A nanobody against an ABC transporter-like protein

The starting design was a 114-residue nanobody that lay against the loops and neighbouring helices of an ABC transporter-like protein, using all three complementarity-determining regions (CDRs) and part of its framework. All structures and binding effects described here were computed, not measured.

Target sequence: MTRLLEIRDLRASYNASEVLHGIDMNVEAGQVTALLGANGAGKTTTLRAICRFMARTSGKVTFRGQQIEDRSTEQIAVLGVGHVPDGRGTFLGLTTRENLYLGCHARKDRRAVEEDVERMYDYFPRLKERRAQQAGTLSGGEQQMLAIARALMARPALLLLDEPSFGLAPMMVRDIFAIMRRIRDEQQVAILLVEQNARIALELADTAYLLESGRIVKHGTSESMRGDDAVRRAYLGE

Starting nanobody: DVQLQESGGGLVQAGGSLRLSCAASGSVLSFKAMGWWRQAPGKEREFVARIINNTDTKLADSVKGRFTISIDSAENTLALQMNRLKPEDTAVYYCFAVSLFQYWGQGTQVTVSS

Predicted complex (target, then binder):
Amino acid sequence: MTRLLEIRDLRASYNASEVLHGIDMNVEAGQVTALLGANGAGKTTTLRAICRFMARTSGKVTFRGQQIEDRSTEQIAVLGVGHVPDGRGTFLGLTTRENLYLGCHARKDRRAVEEDVERMYDYFPRLKERRAQQAGTLSGGEQQMLAIARALMARPALLLLDEPSFGLAPMMVRDIFAIMRRIRDEQQVAILLVEQNARIALELADTAYLLESGRIVKHGTSESMRGDDAVRRAYLGE
Amino acid sequence: DVQLQESGGGLVQAGGSLRLSCAASGSVLSFKAMGWWRQAPGKEREFVARIINNTDTKLADSVKGRFTISIDSAENTLALQMNRLKPEDTAVYYCFAVSLFQYWGQGTQVTVSS
């Protein structure tokens, strides 16, 4: 079985400051993988490194059987990697509808695009209600939903999510994660989820990796990670 | 990292014209969208104009027929041509650009005197 994403000895730096010190991890097709860790552990840098964005990188990244470590950010997106960045995922200066259509601007299948827009409105009914509204006037939770929906408009094989729960009320977080579970199940999209909140991430994830100071220090199934004494005490509040 | 810098603001009499420019640290043609928002004293920011894929333009109703948004590929800038200016157009004008993120400039002051 070919892994969807395979990462070997991934290092990443900003100028002279190395943030990732050689990490190994995999993402399986159609599954949710969580990358856990404290703020500053390298979680966001990992997603940026996969997308070849902002950081100098070395190591090997294979996606859908192709090495991508020398591809541009745009080329990686065309290969089927969607990226929902932390806090800046929604284009606030554009309407809800304009945000959705920017997610698929490279697609030429116009009828299928319109069907996918309606599917996004079915997942996120609030977005349909506000489709002509400037995105900057949406609530934070609605902006997060829009960022996810826009990324899905490209029909990615892998969706990278950078702390999607940050700054949201608990009820909104629950709703977004329930929708993401439906999307994974119905569309067979693999998800790499970066979260500081280990409890909510492990509820969604099939497998998890724990990142500390730029290194993977533990990995396993979500069940095994929830049962680990060190994880429970350090990250689950037990 | 993307940096945006506005220029061309200033004081102008009602009925006059100004042309704002927004320079980017990368190619303006590489952005999925660019545009302008403004903020008048004591008011919230409001949409002015945007351009998508370098060709699809939209303007706010309050400026339609008076303002024009365009890409100047030779100067590598986004432009906002503002004609028939009114005192109500007095504001700080902010450039934005969209790629992986949305970026904002620092703003330029436009003051329209009666």
């Amino acid at each position: 079985m070919t892994r969807l994403l395979e990462i070997r000895d991934l290092r990443a730096s900003y100028n002279a400051s190395e943030v990732l010190h050689g990490i190994d991890m995999n993402v399986e097709a159609g599954q949710v993988t969580a990358l856990l860790g404290a703020n500053g552990a390298g979680k966001t840098t990992t997603l940026r490194a996969i997308c070849r964005f902002m950081a100098r990188t070395s190591g090997k990244v294979t996606f859908r059987g192709q090495q991508i470590e020398d591809r541009s950010t745009e080329q990686i997106a065309v290969l089927g990697v969607g990226h929902v960045p932390d806090g800046r995922g929604t284009f606030l200066g554009l309407t809800t509808r304009e945000n959705l259509y920017l997610g698929c601007h490279a697609r030429k299948d116009r009828r299928a695009v319109e069907e996918d827009v309606e599917r996004m409105y079915d997942y996120f009914p609030r977005l349909k209600e506000r489709r002509a509204q400037q995105a900057g006037t949406l609530s934070g939770g609605e902006q997060q939903m829009l960022a996810i929906a826009r990324a899905l408009m490209a029909r990615p094989a892998l969706l990278l999510l950078d702390e999607p729960s940050f700054g949201l009320a608990p009820m909104m977080v629950r709703d977004i994660f329930a929708i993401m579970r439906r999307i994974r199940d119905e569309q067979q999209v693999a998800i790499l989820l970066v979260e500081q909140n280990a409890r909510i991430a492990l509820e969604l994830a099939d497998t998890a990796y724990l990142l500390e100071s730029g290194r993977i220090v533990k990995h396993g199934t979500s069940e095994s990670m929830r049962g680990d004494d060190a994880v429970r005490r350090a990250y689950l509040g037990e | 990292d993307v940096q945006l810098q506005e220029s061309g603001g200033g004081l102008v009499q009602a009925g006059g014209s100004l042309r704002l420019s927004c320079a980017a640290s990368g190619s303006v043609l590489s952005f999925k969208a660019m545009g302008w928002w403004r903020q008048a004293p004591g008011k919230e920011r409001e949409f002015v104009a945007r351009i998508i894929n370098n060709t699809d333009t939209k303007l706010a109703d309050s400026v339609k027929g008076r303002f024009t948004i365009s890409i100047d590929s030779a100067e590598n800038t986004l432009a906002l041509q503002m004609n028939r200016l009114k005192p109500e157009d007095t504001a700080v004008y902010y450039c934005f650009a969209v790629s992986l993120f949305q970026y904002w400039g620092q703003g330029t002051q436009v003051t329209v005197s009666s």

Residues are numbered sequentially along each chain, not by an antibody scheme. In CDR1, Lys32 rested on target His105 and Ala33 on target Leu94. In CDR2, Arg50, Ile52 and Lys58 gathered around target Glu98. CDR3 covered target Phe53 and parts of the loop from Pro85 to Leu94, while framework Trp37 and Phe47 met target Gln134.

The first mutant changed glutamine 102 to methionine in CDR3 and was a poorer predicted binder than the start. The glutamine had hydrogen-bonded to target Arg88 and to the backbone of target Leu92 and Gly93, whereas methionine only leaned on target Phe91. Exposed backbone needs a polar partner, which probably explains why the mutation failed.

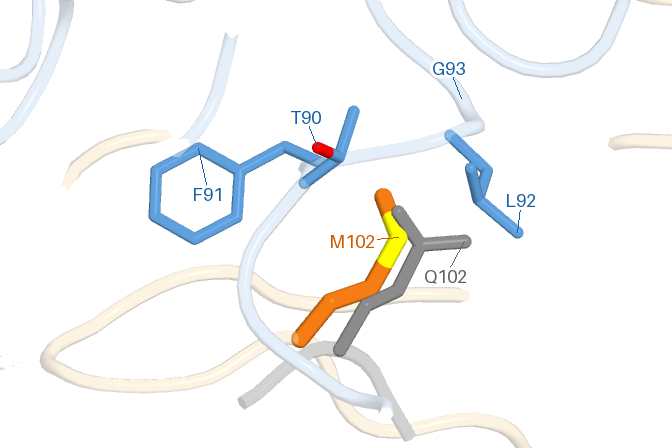
Glutamine 102 to methionine near target Phe91, Leu92 and Gly93, with the old side chain gray, the new one orange and target residues blue. Each close-up shows one of several predicted models, with close polar atoms joined by dashes; the discussion ignores those that don't recur across predictions.

Changing alanine 33 to glycine in CDR1 and phenylalanine 96 to tryptophan in CDR3 ranked far worse. Both original residues had touched target Leu94, and the mutant could not be placed reliably. Removing a methyl group or enlarging a ring might each have spoiled that fit.

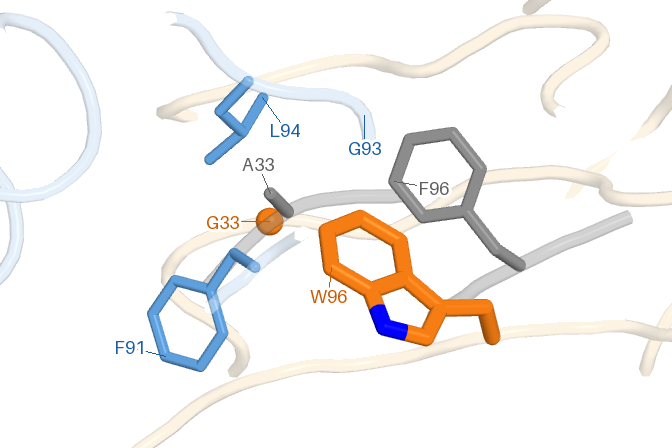
Alanine 33 to glycine and phenylalanine 96 to tryptophan, with target Phe91, Gly93 and Leu94.

In CDR2, isoleucine 52 to alanine with lysine 58 to arginine was predicted to weaken binding greatly. Ile52 had lain against target Glu98 while Lys58 formed a salt bridge to it. No dependable structure emerged, but because arginine preserves the charge, the loss of isoleucine's bulk was the likelier cause.

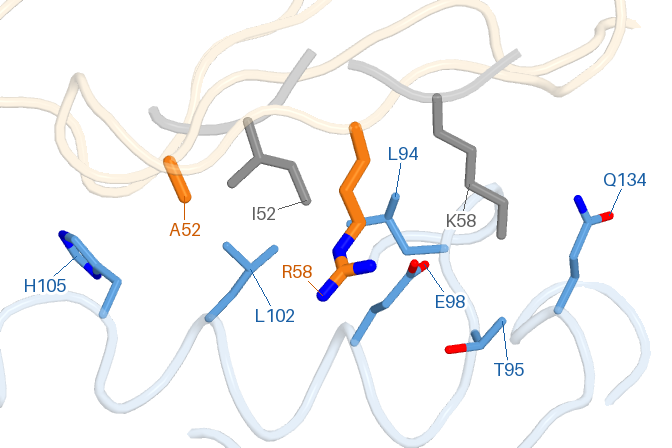
Isoleucine 52 to alanine and lysine 58 to arginine, with target Glu98 and its neighbours.

Leucine 100 to histidine, in CDR3, gave a better predicted binder. Leucine had touched only target Phe53. Histidine kept that contact, reached target Thr73 and His83, and hydrogen-bonded to the latter. A flat ring with polar nitrogens appeared to suit this partly aromatic, partly polar patch, and the mutant became the running best.

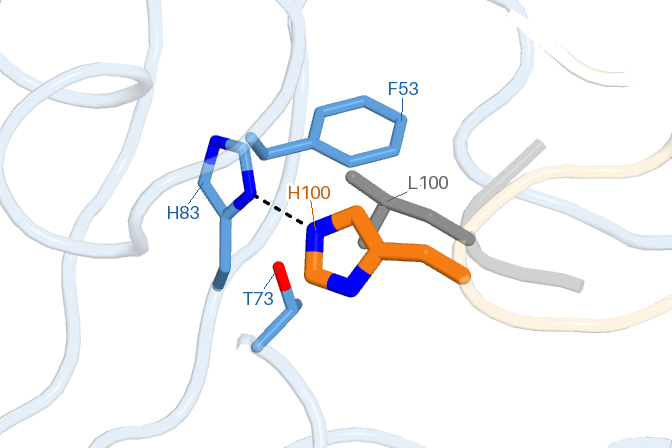
Leucine 100 to histidine, with target Phe53, Thr73 and His83.

On that background, phenylalanine 96 to methionine with tyrosine 103 to leucine, both in CDR3, ranked far worse. Met96 held target Leu94 but lost Gly93, and binder Phe101 lost target Arg88. Position 103 had no lasting contact in either form, although the tyrosine may have supported the loop, so either mutation could have been responsible.

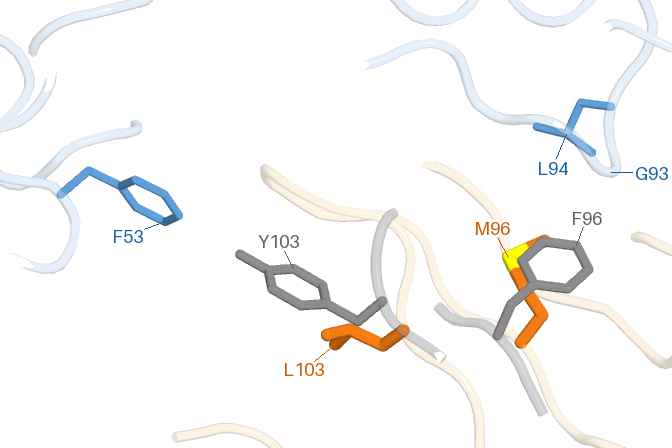
Phenylalanine 96 to methionine and tyrosine 103 to leucine, with target Phe53, Gly93 and Leu94.

A mutant combining isoleucine 52 to leucine with glutamine 102 to arginine was a much poorer predicted binder, and its placement was uncertain. Arginine may have been too long for the backbone hydrogen bonds at target Leu92 and Gly93, or leucine's different branching may have fitted badly against target Glu98.

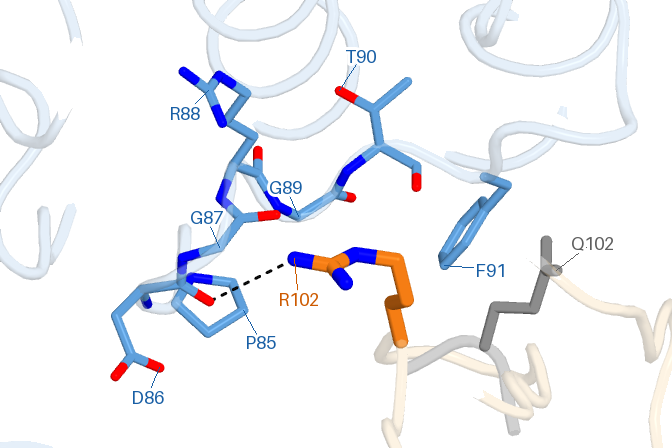
Glutamine 102 to arginine, with the target loop from Pro85 to Phe91.

Lysine 32 to histidine, in CDR1, ranked worse. Both side chains lay against target Leu102 and His105, so the contacts did not explain the difference.

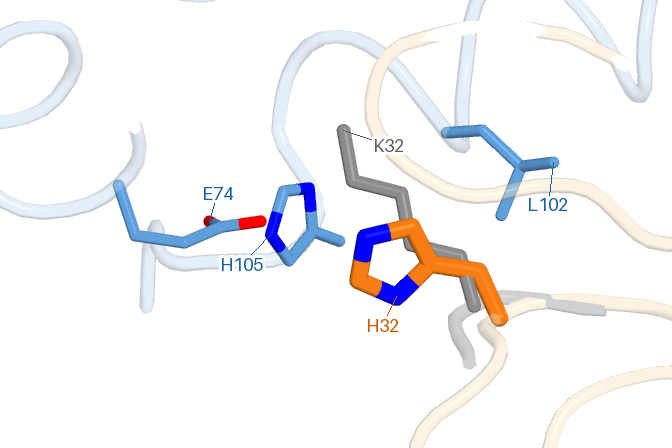
Lysine 32 to histidine, with target Glu74, Leu102 and His105.

Lysine 32 to leucine, together with asparagine 54 to lysine in CDR2, was predicted to strengthen binding. Leu32 kept target His105 but gave up Leu102, and position 54 made no stable contact before or after. An uncharged aliphatic chain may have sat more comfortably on the histidine ring, but neither mutation was tested alone. Both entered the running best.

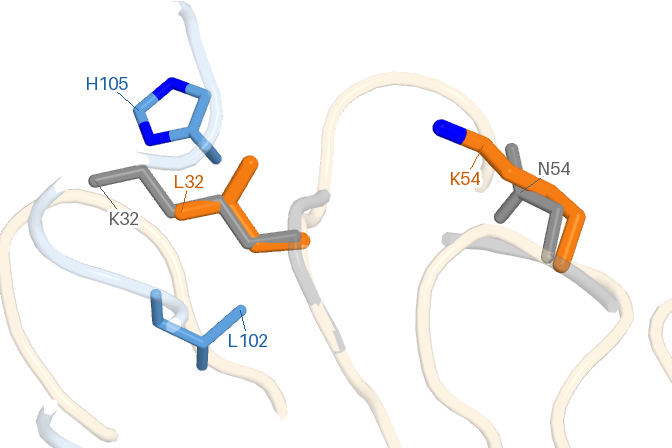
Lysine 32 to leucine and asparagine 54 to lysine, with target Leu102 and His105.

Arginine 50 to glutamate in CDR2, with valine 98 to leucine in CDR3, ranked far worse and yielded no trustworthy complex. Arg50 had covered target Leu94 and formed a salt bridge with target Glu98, so reversing its charge plausibly brought repulsion. The larger leucine might also have crowded target Phe91, where the valine had rested.

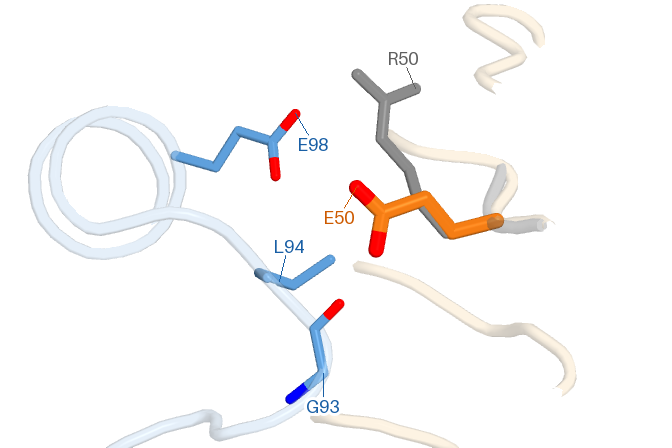
Arginine 50 to glutamate, laid onto the earlier design's pose, with target Gly93, Leu94 and Glu98.

Lysine 58 to arginine, with serine 99 to glycine in CDR3, left predicted binding about unchanged. Lys58 by then only grazed the target, whereas Arg58 formed a salt bridge with target Glu98 and a hydrogen bond to Gln134. Position 99 brushed target Phe91 either way. The added polar contacts brought no net gain, and neither mutation was kept.

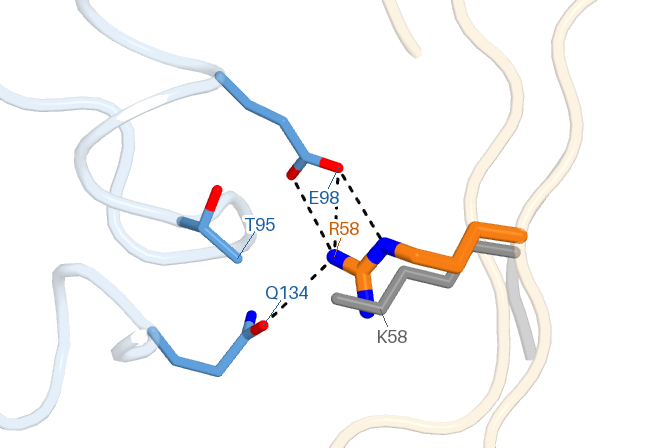
Lysine 58 to arginine, with target Thr95, Glu98 and Gln134.

Histidine 100 to leucine with phenylalanine 101 to leucine made a much poorer predicted binder. Position 100 lost target Phe53 and His83, touching Thr73 and Glu74. Phe101 had pressed against target Phe53, Pro85 and Arg88, but Leu101 scarcely reached the surface. Binder Trp37 also lost target Gln134. The leucines seemed unable to cover what the rings had covered.

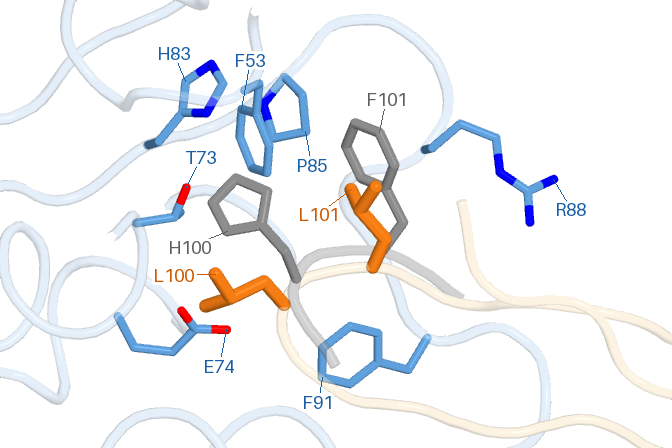
Histidine 100 and phenylalanine 101 each to leucine, with target Phe53, His83, Pro85 and Arg88.

Asparagine 53 to aspartate, in CDR2, ranked about level with the running best and was set aside. Neither side chain engaged the target consistently, in keeping with a tolerant position.

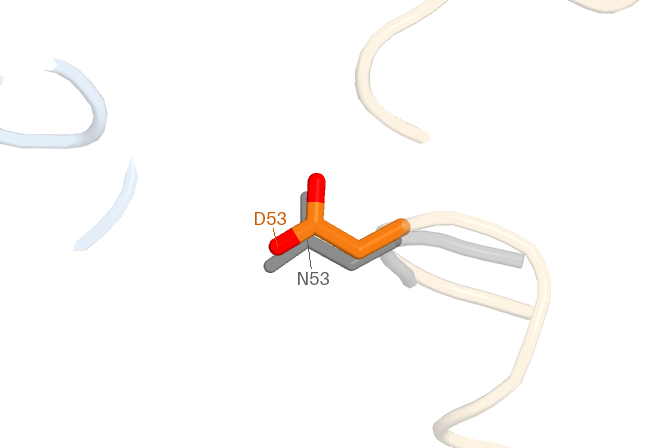
Asparagine 53 to aspartate, with no target residue near enough to be drawn.

Asparagine 53 to aspartate combined with glutamine 102 to glutamate ranked better. Glu102 retained the backbone hydrogen bonds to target Leu92 and Gly93 and lay against Leu92 as well as Phe91. Binder Trp104 gained contact with target Gly93, and Asp53 just reached target His105. Because the aspartate alone had been neutral, the gain probably came from glutamate, a good acceptor for backbone NH groups, though a joint effect remained possible. Both mutations were carried forward.

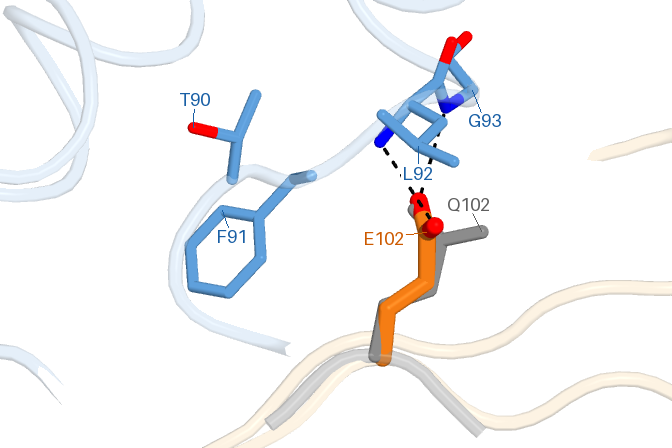
Glutamine 102 to glutamate, with target Thr90, Phe91, Leu92 and Gly93.

Leucine 32 to phenylalanine was predicted to weaken binding sharply. The ring kept target His105 and added Leu102, so no lost contact accounted for the result. Taken with the earlier histidine, it suggested that rigid rings fitted this position poorly.

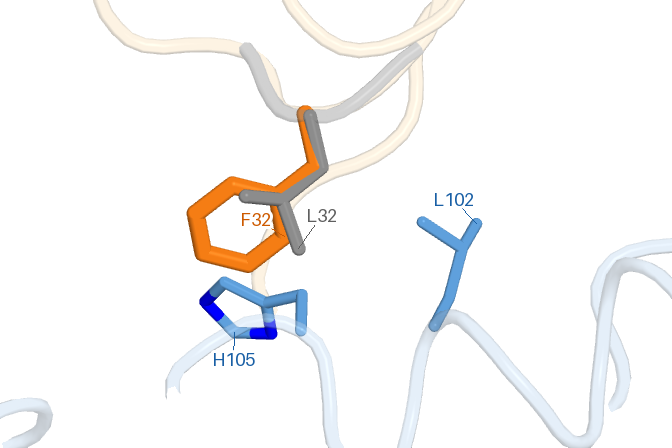
Leucine 32 to phenylalanine, with target Leu102 and His105.

Isoleucine 52 to threonine with phenylalanine 101 to tryptophan ranked far worse. Thr52 no longer held against target Glu98, and Trp101 kept target Phe53, Met54 and Arg88 but lost Pro85. Threonine may have been too small, tryptophan too large, or both.

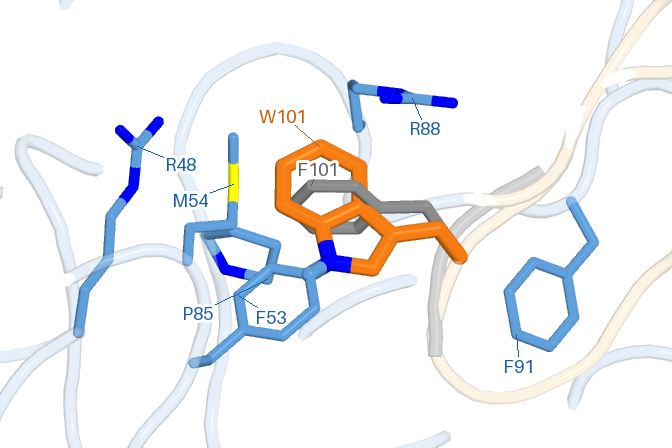
Phenylalanine 101 to tryptophan, with target Phe53, Met54, Pro85 and Arg88.

Leucine 32 to arginine with alanine 33 to proline produced a far poorer predicted binder that had no well-defined position on the target. The original residues had met target His105 and Leu94, respectively. Proline could have distorted the CDR1 backbone, and arginine put a long, charged chain beside it.

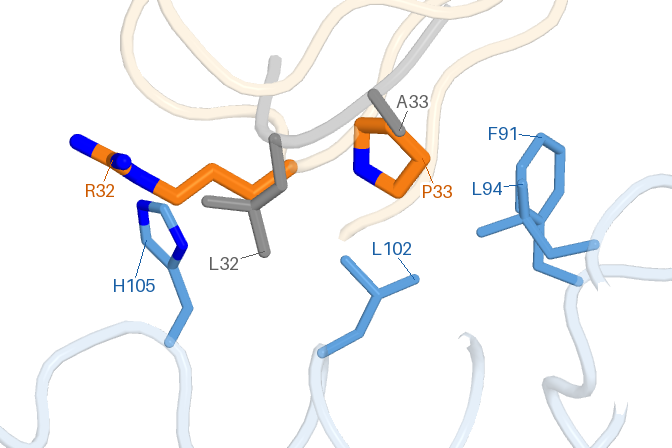
Leucine 32 to arginine and alanine 33 to proline, with target Leu94, Leu102 and His105.

Arginine 50 to methionine with phenylalanine 101 to leucine ranked far worse. No reliable arrangement was found, but methionine cannot form the salt bridge to target Glu98, and leucine offers less surface to the target patch around Phe53 and Pro85. The two effects could not be separated.

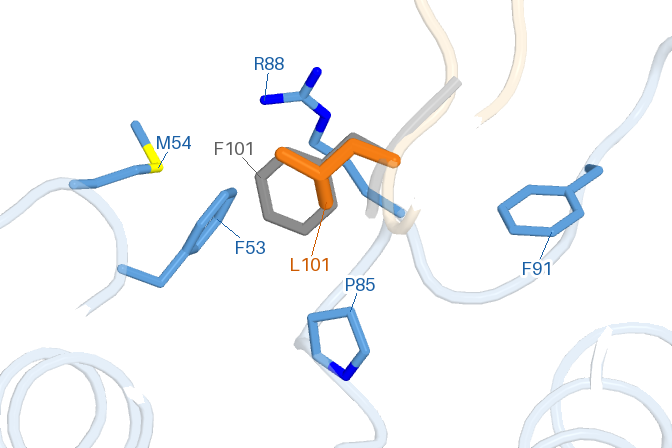
Phenylalanine 101 to leucine, laid onto the earlier design's pose, with target Phe53, Met54, Pro85 and Arg88.

The best design overall carried lysine 32 to leucine, asparagine 53 to aspartate, asparagine 54 to lysine, leucine 100 to histidine and glutamine 102 to glutamate. It ranked far better than the start, and its interface was predicted with confidence.

Final nanobody: DVQLQESGGGLVQAGGSLRLSCAASGSVLSFLAMGWWRQAPGKEREFVARIIDKTDTKLADSVKGRFTISIDSAENTLALQMNRLKPEDTAVYYCFAVSHFEYWGQGTQVTVSS

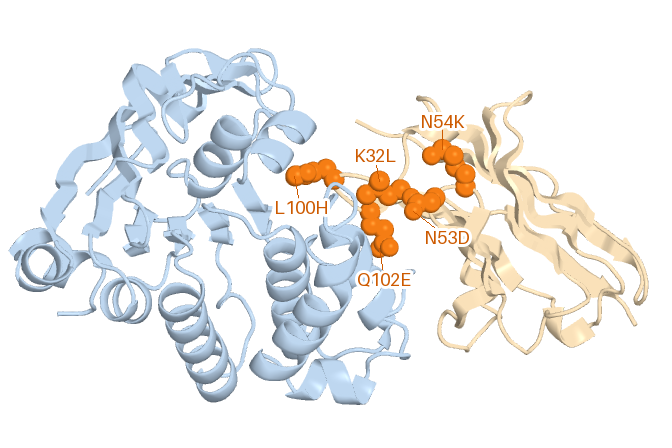
The whole final complex, with the target pale blue, the binder pale orange and side chains that differ from the start as orange spheres.

Against this target, the predictions favored a CDR3 with a hydrogen-bonding ring at 100 for target His83, phenylalanine at 101 for the patch around target Phe53 and Pro85, and a polar acceptor at 102, preferably glutamate, for the backbone of target Leu92 and Gly93. They also favored keeping binder Ala33, Phe96 and Val98 against the target's Phe91 to Leu94 loop, and the positive Arg50 and branched Ile52 against target Glu98. The evidence for these five residues, as for Phe101, came only from double mutants. Leucine served best at 32, beside target His105, while framework Trp37 and Phe47 contacted target Gln134 but were never varied.

The predictions disfavored rings at binder position 32, methionine at 102, and mutants that removed the positive charge at 50 or reshaped the side chains at 33, 52, 96 or 101. Added contacts alone did not ensure a better rank; the shape and polarity of each side chain appeared to matter more.